Interviewer: The target is a ferredoxin, with this sequence: MPYVITQACVDVMDKSCMEECPADCIYEGDRMLYIQPDECVECGRCEPVCPQISIFHHEDLPEEGRRFERINAEFFTLGLGGEPLGSPGGARKVGRVGHDHPEAVA

The starting binder is a nanobody: QVQLQESGGGLVQPGGSLRLSCAASGFTLDVKSSSWVRQAPGEGREWVSTIYWETGEPYYADSVEGRFTIARDNVKNTLYLLMDSLKSDDTAVYYCARKIRLEDGGAEVYWGQGTQVTVSS

Here is the predicted structure of the unmutated complex.
Amino acid sequence: MPYVITQACVDVMDKSCMEECPADCIYEGDRMLYIQPDECVECGRCEPVCPQISIFHHEDLPEEGRRFERINAEFFTLGLGGEPLGSPGGARKVGRVGHDHPEAVA
Amino acid sequence: QVQLQESGGGLVQPGGSLRLSCAASGFTLDVKSSSWVRQAPGEGREWVSTIYWETGEPYYADSVEGRFTIARDNVKNTLYLLMDSLKSDDTAVYYCARKIRLEDGGAEVYWGQGTQVTVSS
Repeated sequence: MPYVITQACVDVMDKSCMEECPADCIYEGDRMLYIQPDECVECGRCEPVCPQISIFHHEDLPEEGRRFERINAEFFTLGLGGEPLGSPGGARKVGRVGHDHPEAVA
Repeated sequence: QVQLQESGGGLVQPGGSLRLSCAASGFTLDVKSSSWVRQAPGEGREWVSTIYWETGEPYYADSVEGRFTIARDNVKNTLYLLMDSLKSDDTAVYYCARKIRLEDGGAEVYWGQGTQVTVSS
């Protein structure tokens, strides 16, 4: 059960969390970052380093951020910019994806 | 409700030391973690340190590790940042933040208003 990036990341995209992730499972949209839930190993290294405090374990999500559990997952399963990303197995190889989940930025 | 107030900032010479405090007022809830985040003029926020409240396990940014010590006093409901060997690059407004588990479930993050630290030769 993964960690989740919430709305405080939108238009900030600090990326310190990407540097800490041993699974390289934090992917770059246009306006926020997204954690791939099947690649996340629940190590928690990303949580403390976010200067916006935008990252929570899914069990600790604040009410206003609860929808982001689905949003992080759907970033990978919906064909938002063509074929779904699925589980690429590494964010660094993918680079900037070029879109966001529409509900994340609405 | 919960209010956080930082104190202990000031003007100090390079190589000097300061102790920042972050006092919480209101009822103490189930605190999960507390953090220090700083922001220099014209820059984005930079994470400095986090302590997990129950275990006391600390984490530090590379830029401050070995020079700064985060600590909490559960009795006084206060977070500290002991800053040694200060450099001009440490000049910033320092904010404390606290992640709290609410009685009704979920979590909440509270921020203080900040305290200025200036390191000037």

With each chain numbered sequentially, how does it sit?

Designer: All structures and outcomes here are computed predictions, untested by experiment. The binder's framework residues V37, W47 and W111, with T50 of CDR2, cover target P48, V49, P51 and I53. In CDR3, K99, A107 and V109 gather around target F56. Binder K99 and Y52 engage target E47, while K32 and R101 form salt bridges with target D60. This is our first reference.

Interviewer: What does the binder substitution A107→F do?

Designer: It is predicted to be very harmful. Alanine rests against target F56 and D60, whereas the phenylalanine variant has no reliable placement. The ring may be hard to accommodate in this version of the loop.

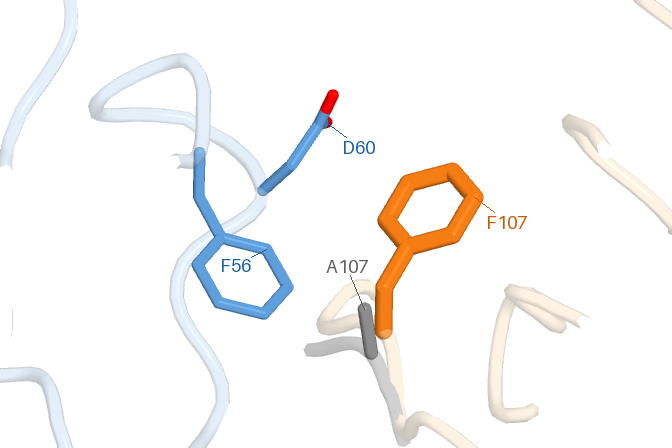
A107→F beside target F56 and D60, with the old side chain gray, the new one orange and target residues blue. Each close-up shows one of several predicted models, with close polar atoms joined by dashes; the description keeps to bonds found in a majority of the models.

Interviewer: And L102→G, also in CDR3?

Designer: This variant outperforms in silico and becomes the reference. Neither residue keeps a steady contact with the target. Binder K99 loses its hydrogen bond to the target's I55 backbone, and binder D104 approaches the similarly charged target E63, so the contacts don't explain the gain.

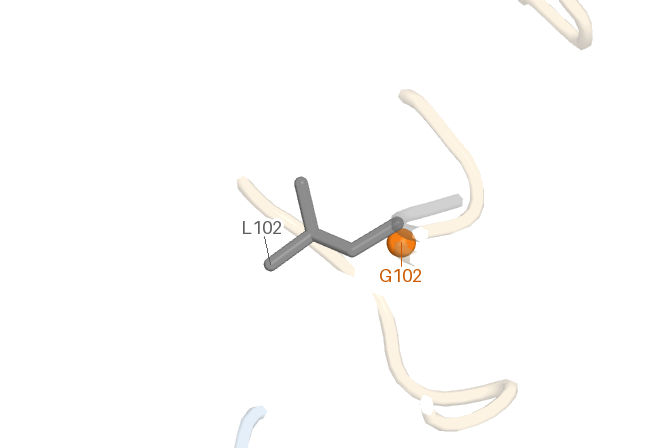
L102→G, with no target residue near enough to draw.

Interviewer: What about V109→Y?

Designer: We expect a much weaker binder. Valine lies against target I53 and F56, but with tyrosine the nanobody sits differently, and the new residue meets target M1, P2 and E42. The original hydrophobic site probably lacks room for it.

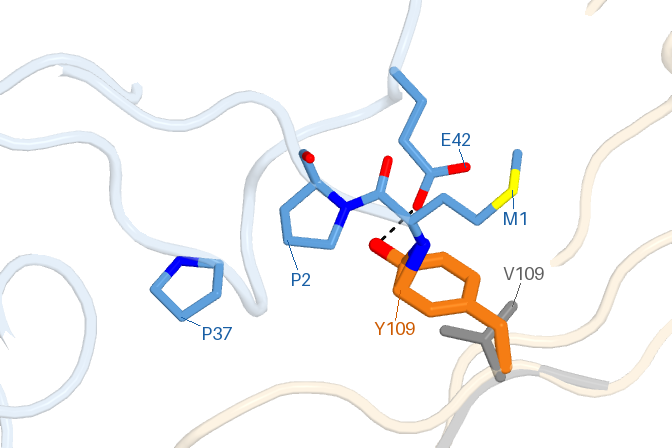
V109→Y near target M1, P2, P37 and E42, with the old binder laid onto the new pose.

Interviewer: How does Y52→L fare in CDR2?

Designer: It is predicted to be severely damaging. In this reference the tyrosine only grazes target E47 and P48, yet leucine leaves the binding mode uncertain. Such light contacts don't account for so large an effect.

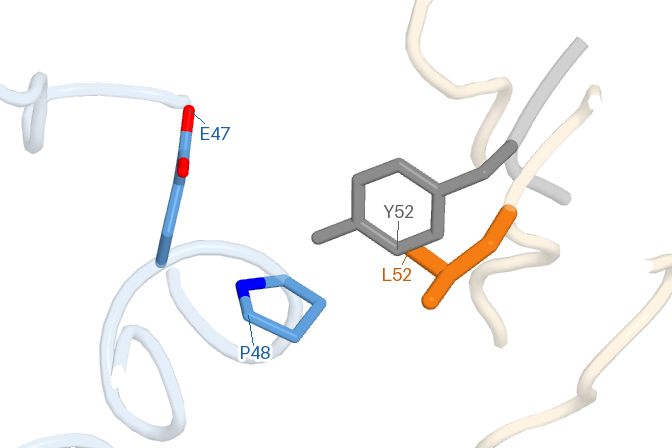
Y52→L beside target E47 and P48.

Interviewer: What happens with K99→A?

Designer: It underperforms badly in silico. Lysine forms a salt bridge with target E47 and leans on F56. Alanine has neither the charge nor the reach, which may be why no convincing complex emerges.

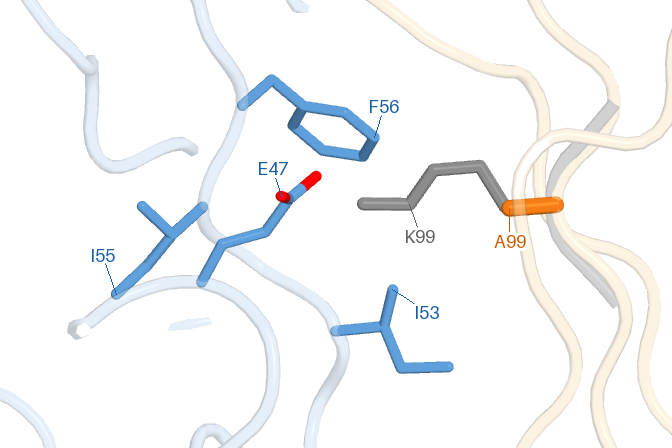
K99→A, overlaid on the earlier pose, with target E47, I53, I55 and F56.

Interviewer: And Y52→W?

Designer: That variant is expected to be a weaker binder. Tryptophan presses more fully against target E47 and P48 than tyrosine does, and binder K32, K99 and A107 gain contacts with target E47, I55 and D60, respectively. These additions leave the decline unexplained: more contact need not mean a better design.

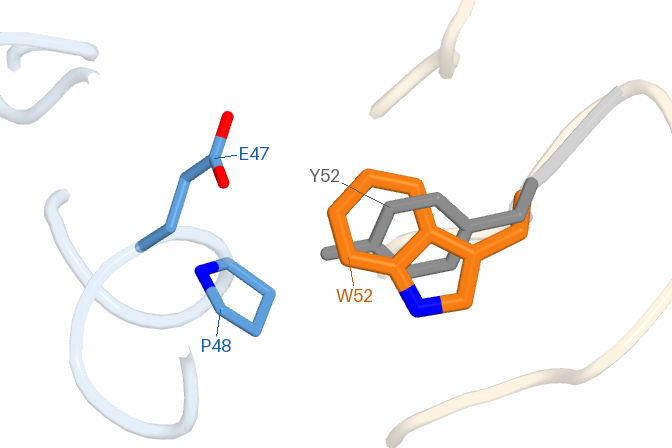
Y52→W beside target E47 and P48.

Interviewer: What about Y52→I?

Designer: It is predicted to be very harmful. The light touch on target E47 and P48 gives way to an unsettled complex, as with leucine. An aliphatic side chain seems a poor stand-in for an aromatic ring here.

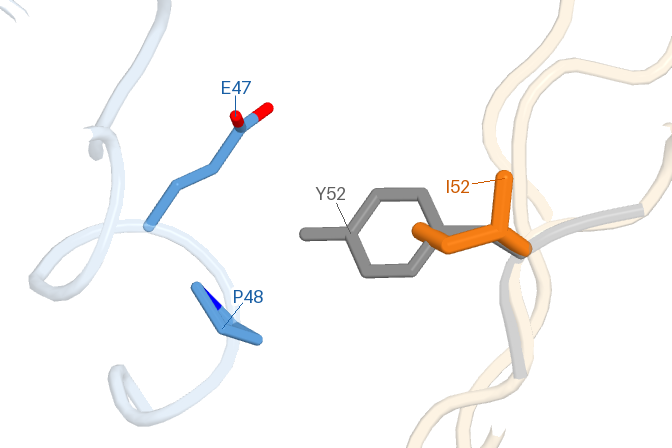
Y52→I beside target E47 and P48.

Interviewer: Back in CDR3, what does D104→E do?

Designer: It is predicted to be tolerated, with essentially no change, so the reference keeps aspartate. Glutamate avoids the close approach to acidic target E63 but finds no steady partner. Binder K99 regains its bond to the target's I55 backbone, without evident benefit.

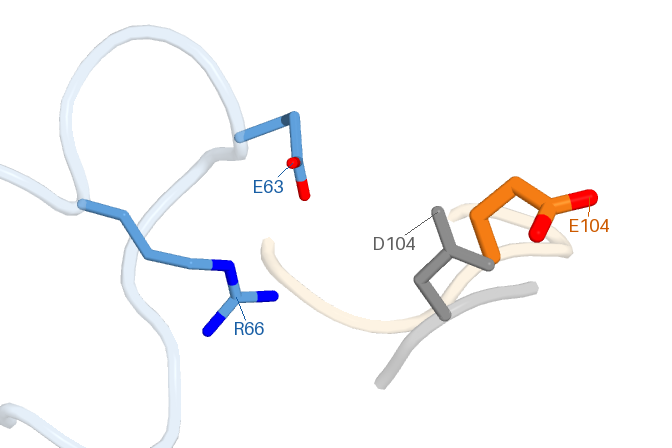
D104→E with target E63 and R66.

Interviewer: And next door, E103→D?

Designer: The prediction is harmless but no better, and E103 stays. Neither side chain holds a target contact, so shortening it while keeping the charge plausibly matters little.

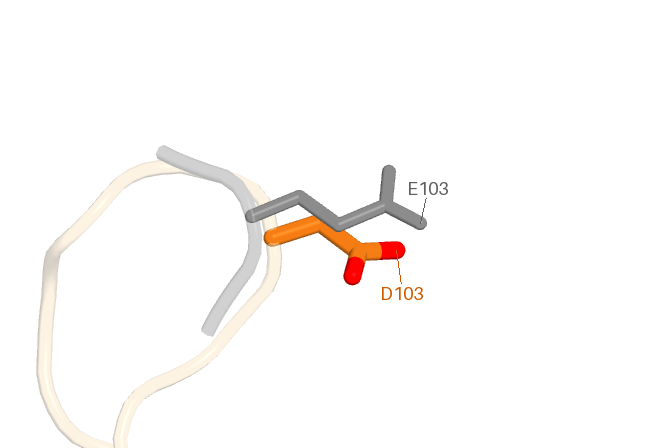
E103→D, with no target residue within drawing range.

Interviewer: How does K99→Y compare?

Designer: A far weaker binder is expected, with no dependable fit. Tyrosine offers bulk that might cover target F56, but cannot replace the salt bridge to E47. Together with alanine, it suggests that the positive charge matters.

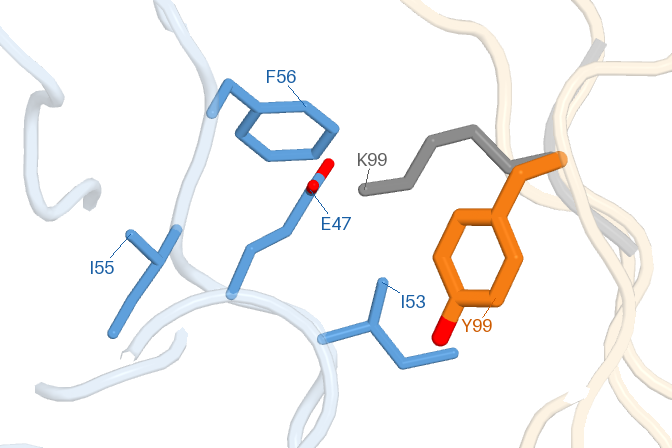
K99→Y, overlaid on the earlier pose, with target E47, I53, I55 and F56.

Interviewer: What comes of A107→Y?

Designer: It is predicted to be helpful and joins G102 in the reference. Tyrosine keeps the backbone-to-backbone hydrogen bond that alanine now makes with target D60, and trades packing against F56 for packing against D60. Binder K99 gains contact with target I53 and the I55 backbone, while binder D104 bonds to the target's E63 backbone.

The loop may therefore be better seated. Phenylalanine appears only alongside L102, so we cannot credit tyrosine's hydroxyl alone for their difference.

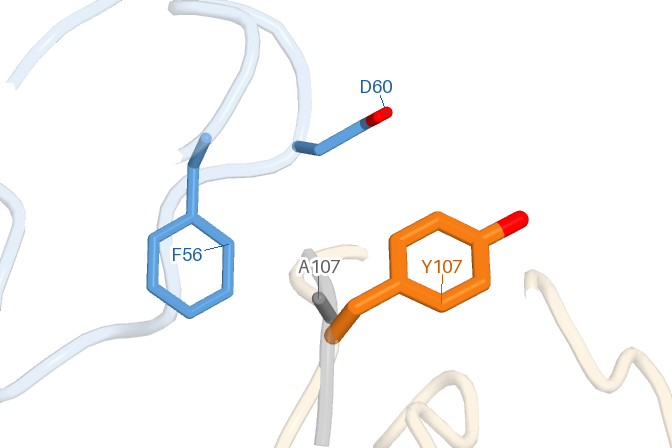
A107→Y beside target F56 and D60.

Interviewer: In CDR1, what about K32→H?

Designer: It underperforms in silico. Lysine's salt bridge with target D60 gives way to faint contact with E47 and D60, probably because histidine is shorter and mostly neutral. Binder D104 gains packing against target E63, but binder T50 loses its bond to the target's P48 backbone.

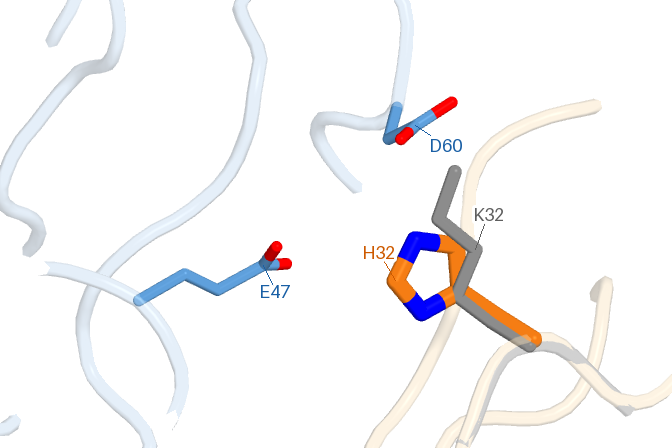
K32→H with target E47 and D60.

Interviewer: And Y52→K?

Designer: That is predicted to be highly damaging. In the current reference, tyrosine hydrogen-bonds to target E47. Lysine could in principle pair with that acid, but the nanobody cannot be placed with confidence, suggesting that charge does not replace the ring.

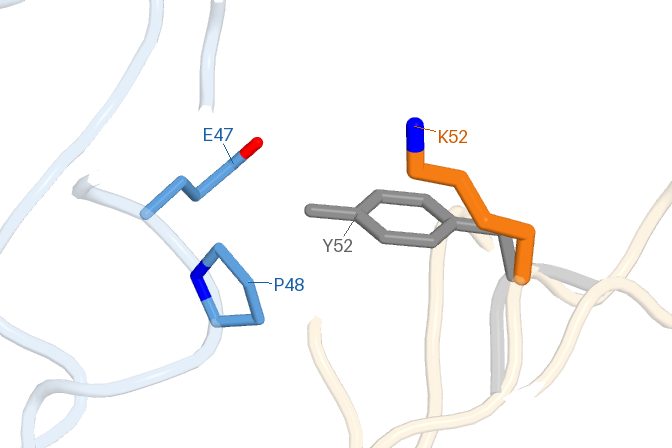
Y52→K, overlaid on the earlier pose, with target E47 and P48.

Interviewer: What does Y107→H give?

Designer: It is expected to give a much weaker binder. Tyrosine lies against target D60 and bonds to it through the backbone, while histidine yields no well-defined complex. Perhaps the smaller ring supports that arrangement poorly.

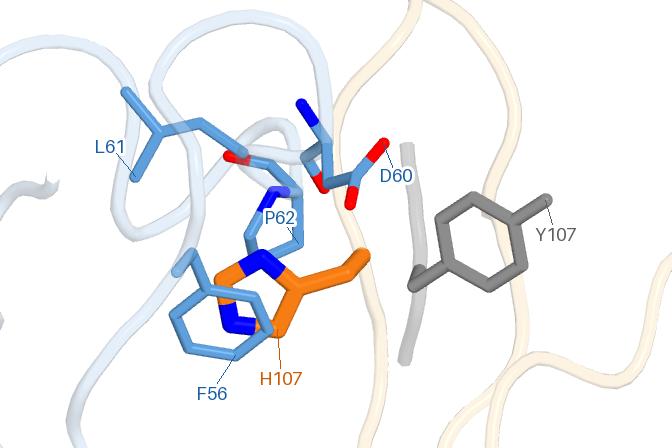
Y107→H, overlaid on the earlier pose, with target F56, D60, L61 and P62.

Interviewer: How about G106→D?

Designer: It is predicted to be very harmful. Glycine skims target D60, L61, P62 and R66, and with aspartate the docking becomes uncertain. Crowding, repulsion from D60 or lost backbone flexibility could each contribute.

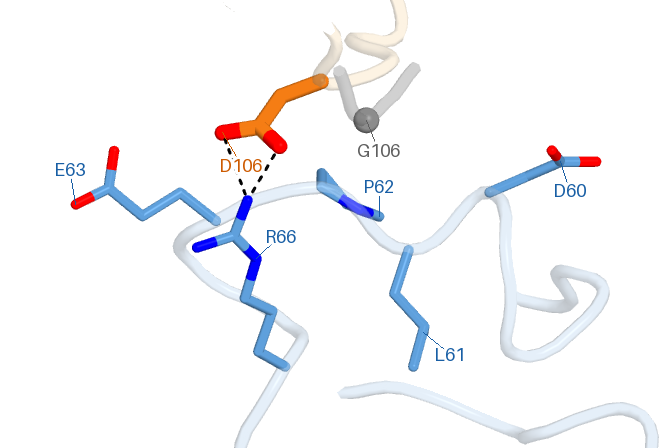
G106→D with target D60, L61, P62, E63 and R66.

Interviewer: And V109→W?

Designer: This variant underperforms heavily in silico. Valine's fit against target I53 and F56 is replaced by no trustworthy arrangement. As with tyrosine, a large ring appears too much for this spot.

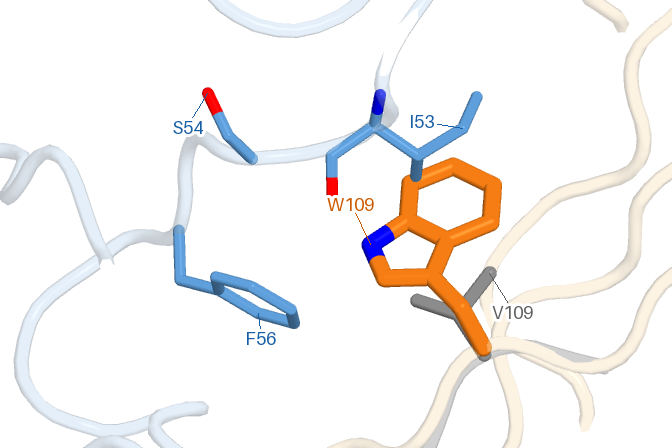
V109→W, overlaid on the earlier pose, with target I53, S54 and F56.

Interviewer: What happens with Y107→N?

Designer: It is predicted to be severely damaging, leaving the binder's position unresolved. Asparagine may not reproduce tyrosine's packing against target D60. Size alone cannot explain that, since alanine supports a defined complex.

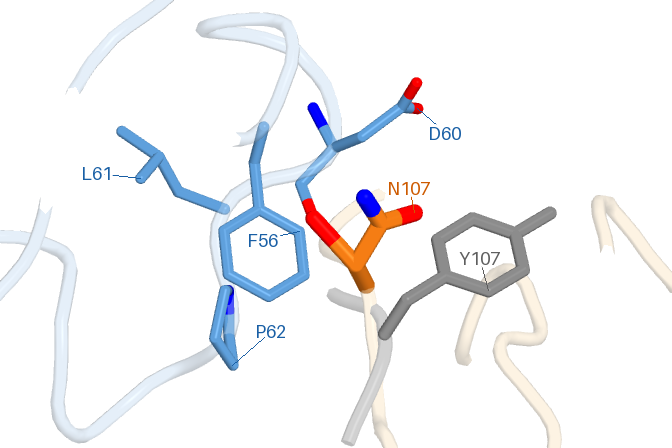
Y107→N with target F56, D60, L61 and P62.

Interviewer: What about D104→S?

Designer: This is expected to be a stronger binder, and it becomes the reference. Aspartate has a salt bridge with target R66 and a bond to the E63 backbone, but lies near E63's negative charge. Serine instead bonds to R66 through its own backbone, while binder E108 gains contact with target P62 and the E63 backbone. Reduced repulsion and these new contacts may outweigh the lost bridge.

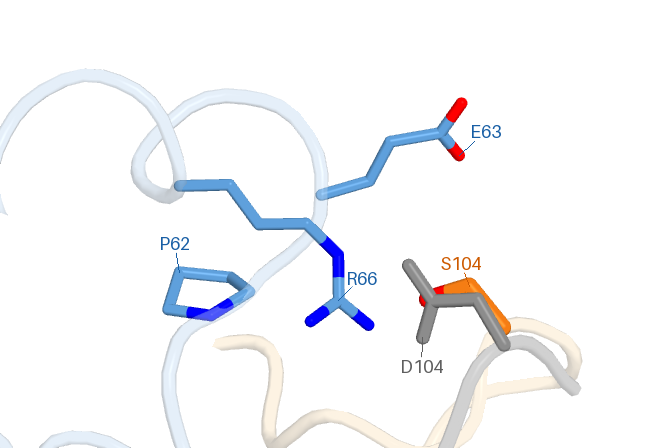
D104→S with target P62, E63 and R66.

Interviewer: And K32→H on this reference?

Designer: It is again predicted to be harmful. Histidine only brushes target E47 and D60, the salt bridge disappears, and binder T50 loses its bond to target P48. The repeat suggests that lysine's charge and reach are useful.

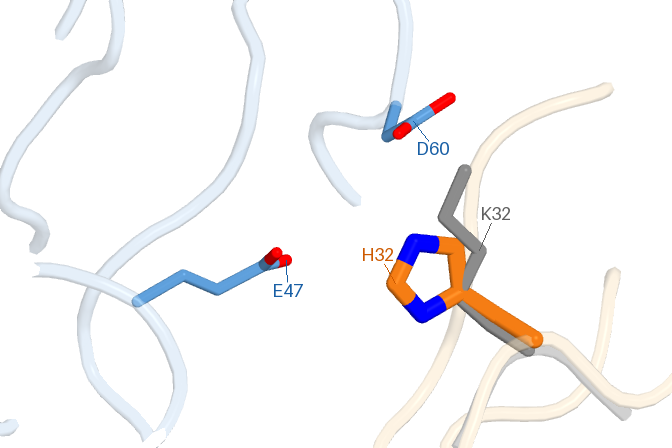
K32→H beside target E47 and D60.

Interviewer: Which design is best overall?

Designer: The one carrying L102→G, A107→Y and D104→S, which far outperforms the start in silico and has a confidently predicted interface.

Its sequence is: QVQLQESGGGLVQPGGSLRLSCAASGFTLDVKSSSWVRQAPGEGREWVSTIYWETGEPYYADSVEGRFTIARDNVKNTLYLLMDSLKSDDTAVYYCARKIRGESGGYEVYWGQGTQVTVSS

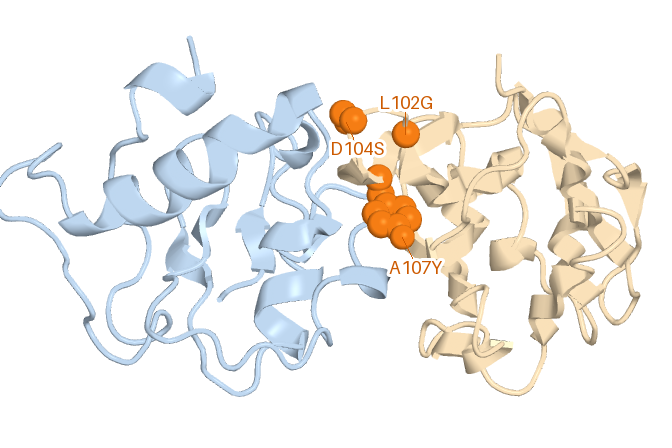
The final complex, with the target pale blue, the binder pale orange and side chains that differ from the start as orange spheres.

Interviewer: So what does this target want from a binder?

Designer: The predictions favor long, positive side chains facing its acids, with binder K99 at target E47 and binder K32 at target D60. They favor tyrosine at binder positions 52 and 107, beside those same acids, and compact, hydrophobic V109 against target I53 and F56. Binder V37, W47, T50 and W111 cover the target stretch from P48 to I53, though no variant probes them.

Within CDR3, the predictions prefer glycine at 102 and 106 and a small, neutral serine at 104. They argue against large rings at 109, aspartate at 106, histidine or asparagine at 107, nonaromatic residues at 52, and giving up the charge at 32 or 99.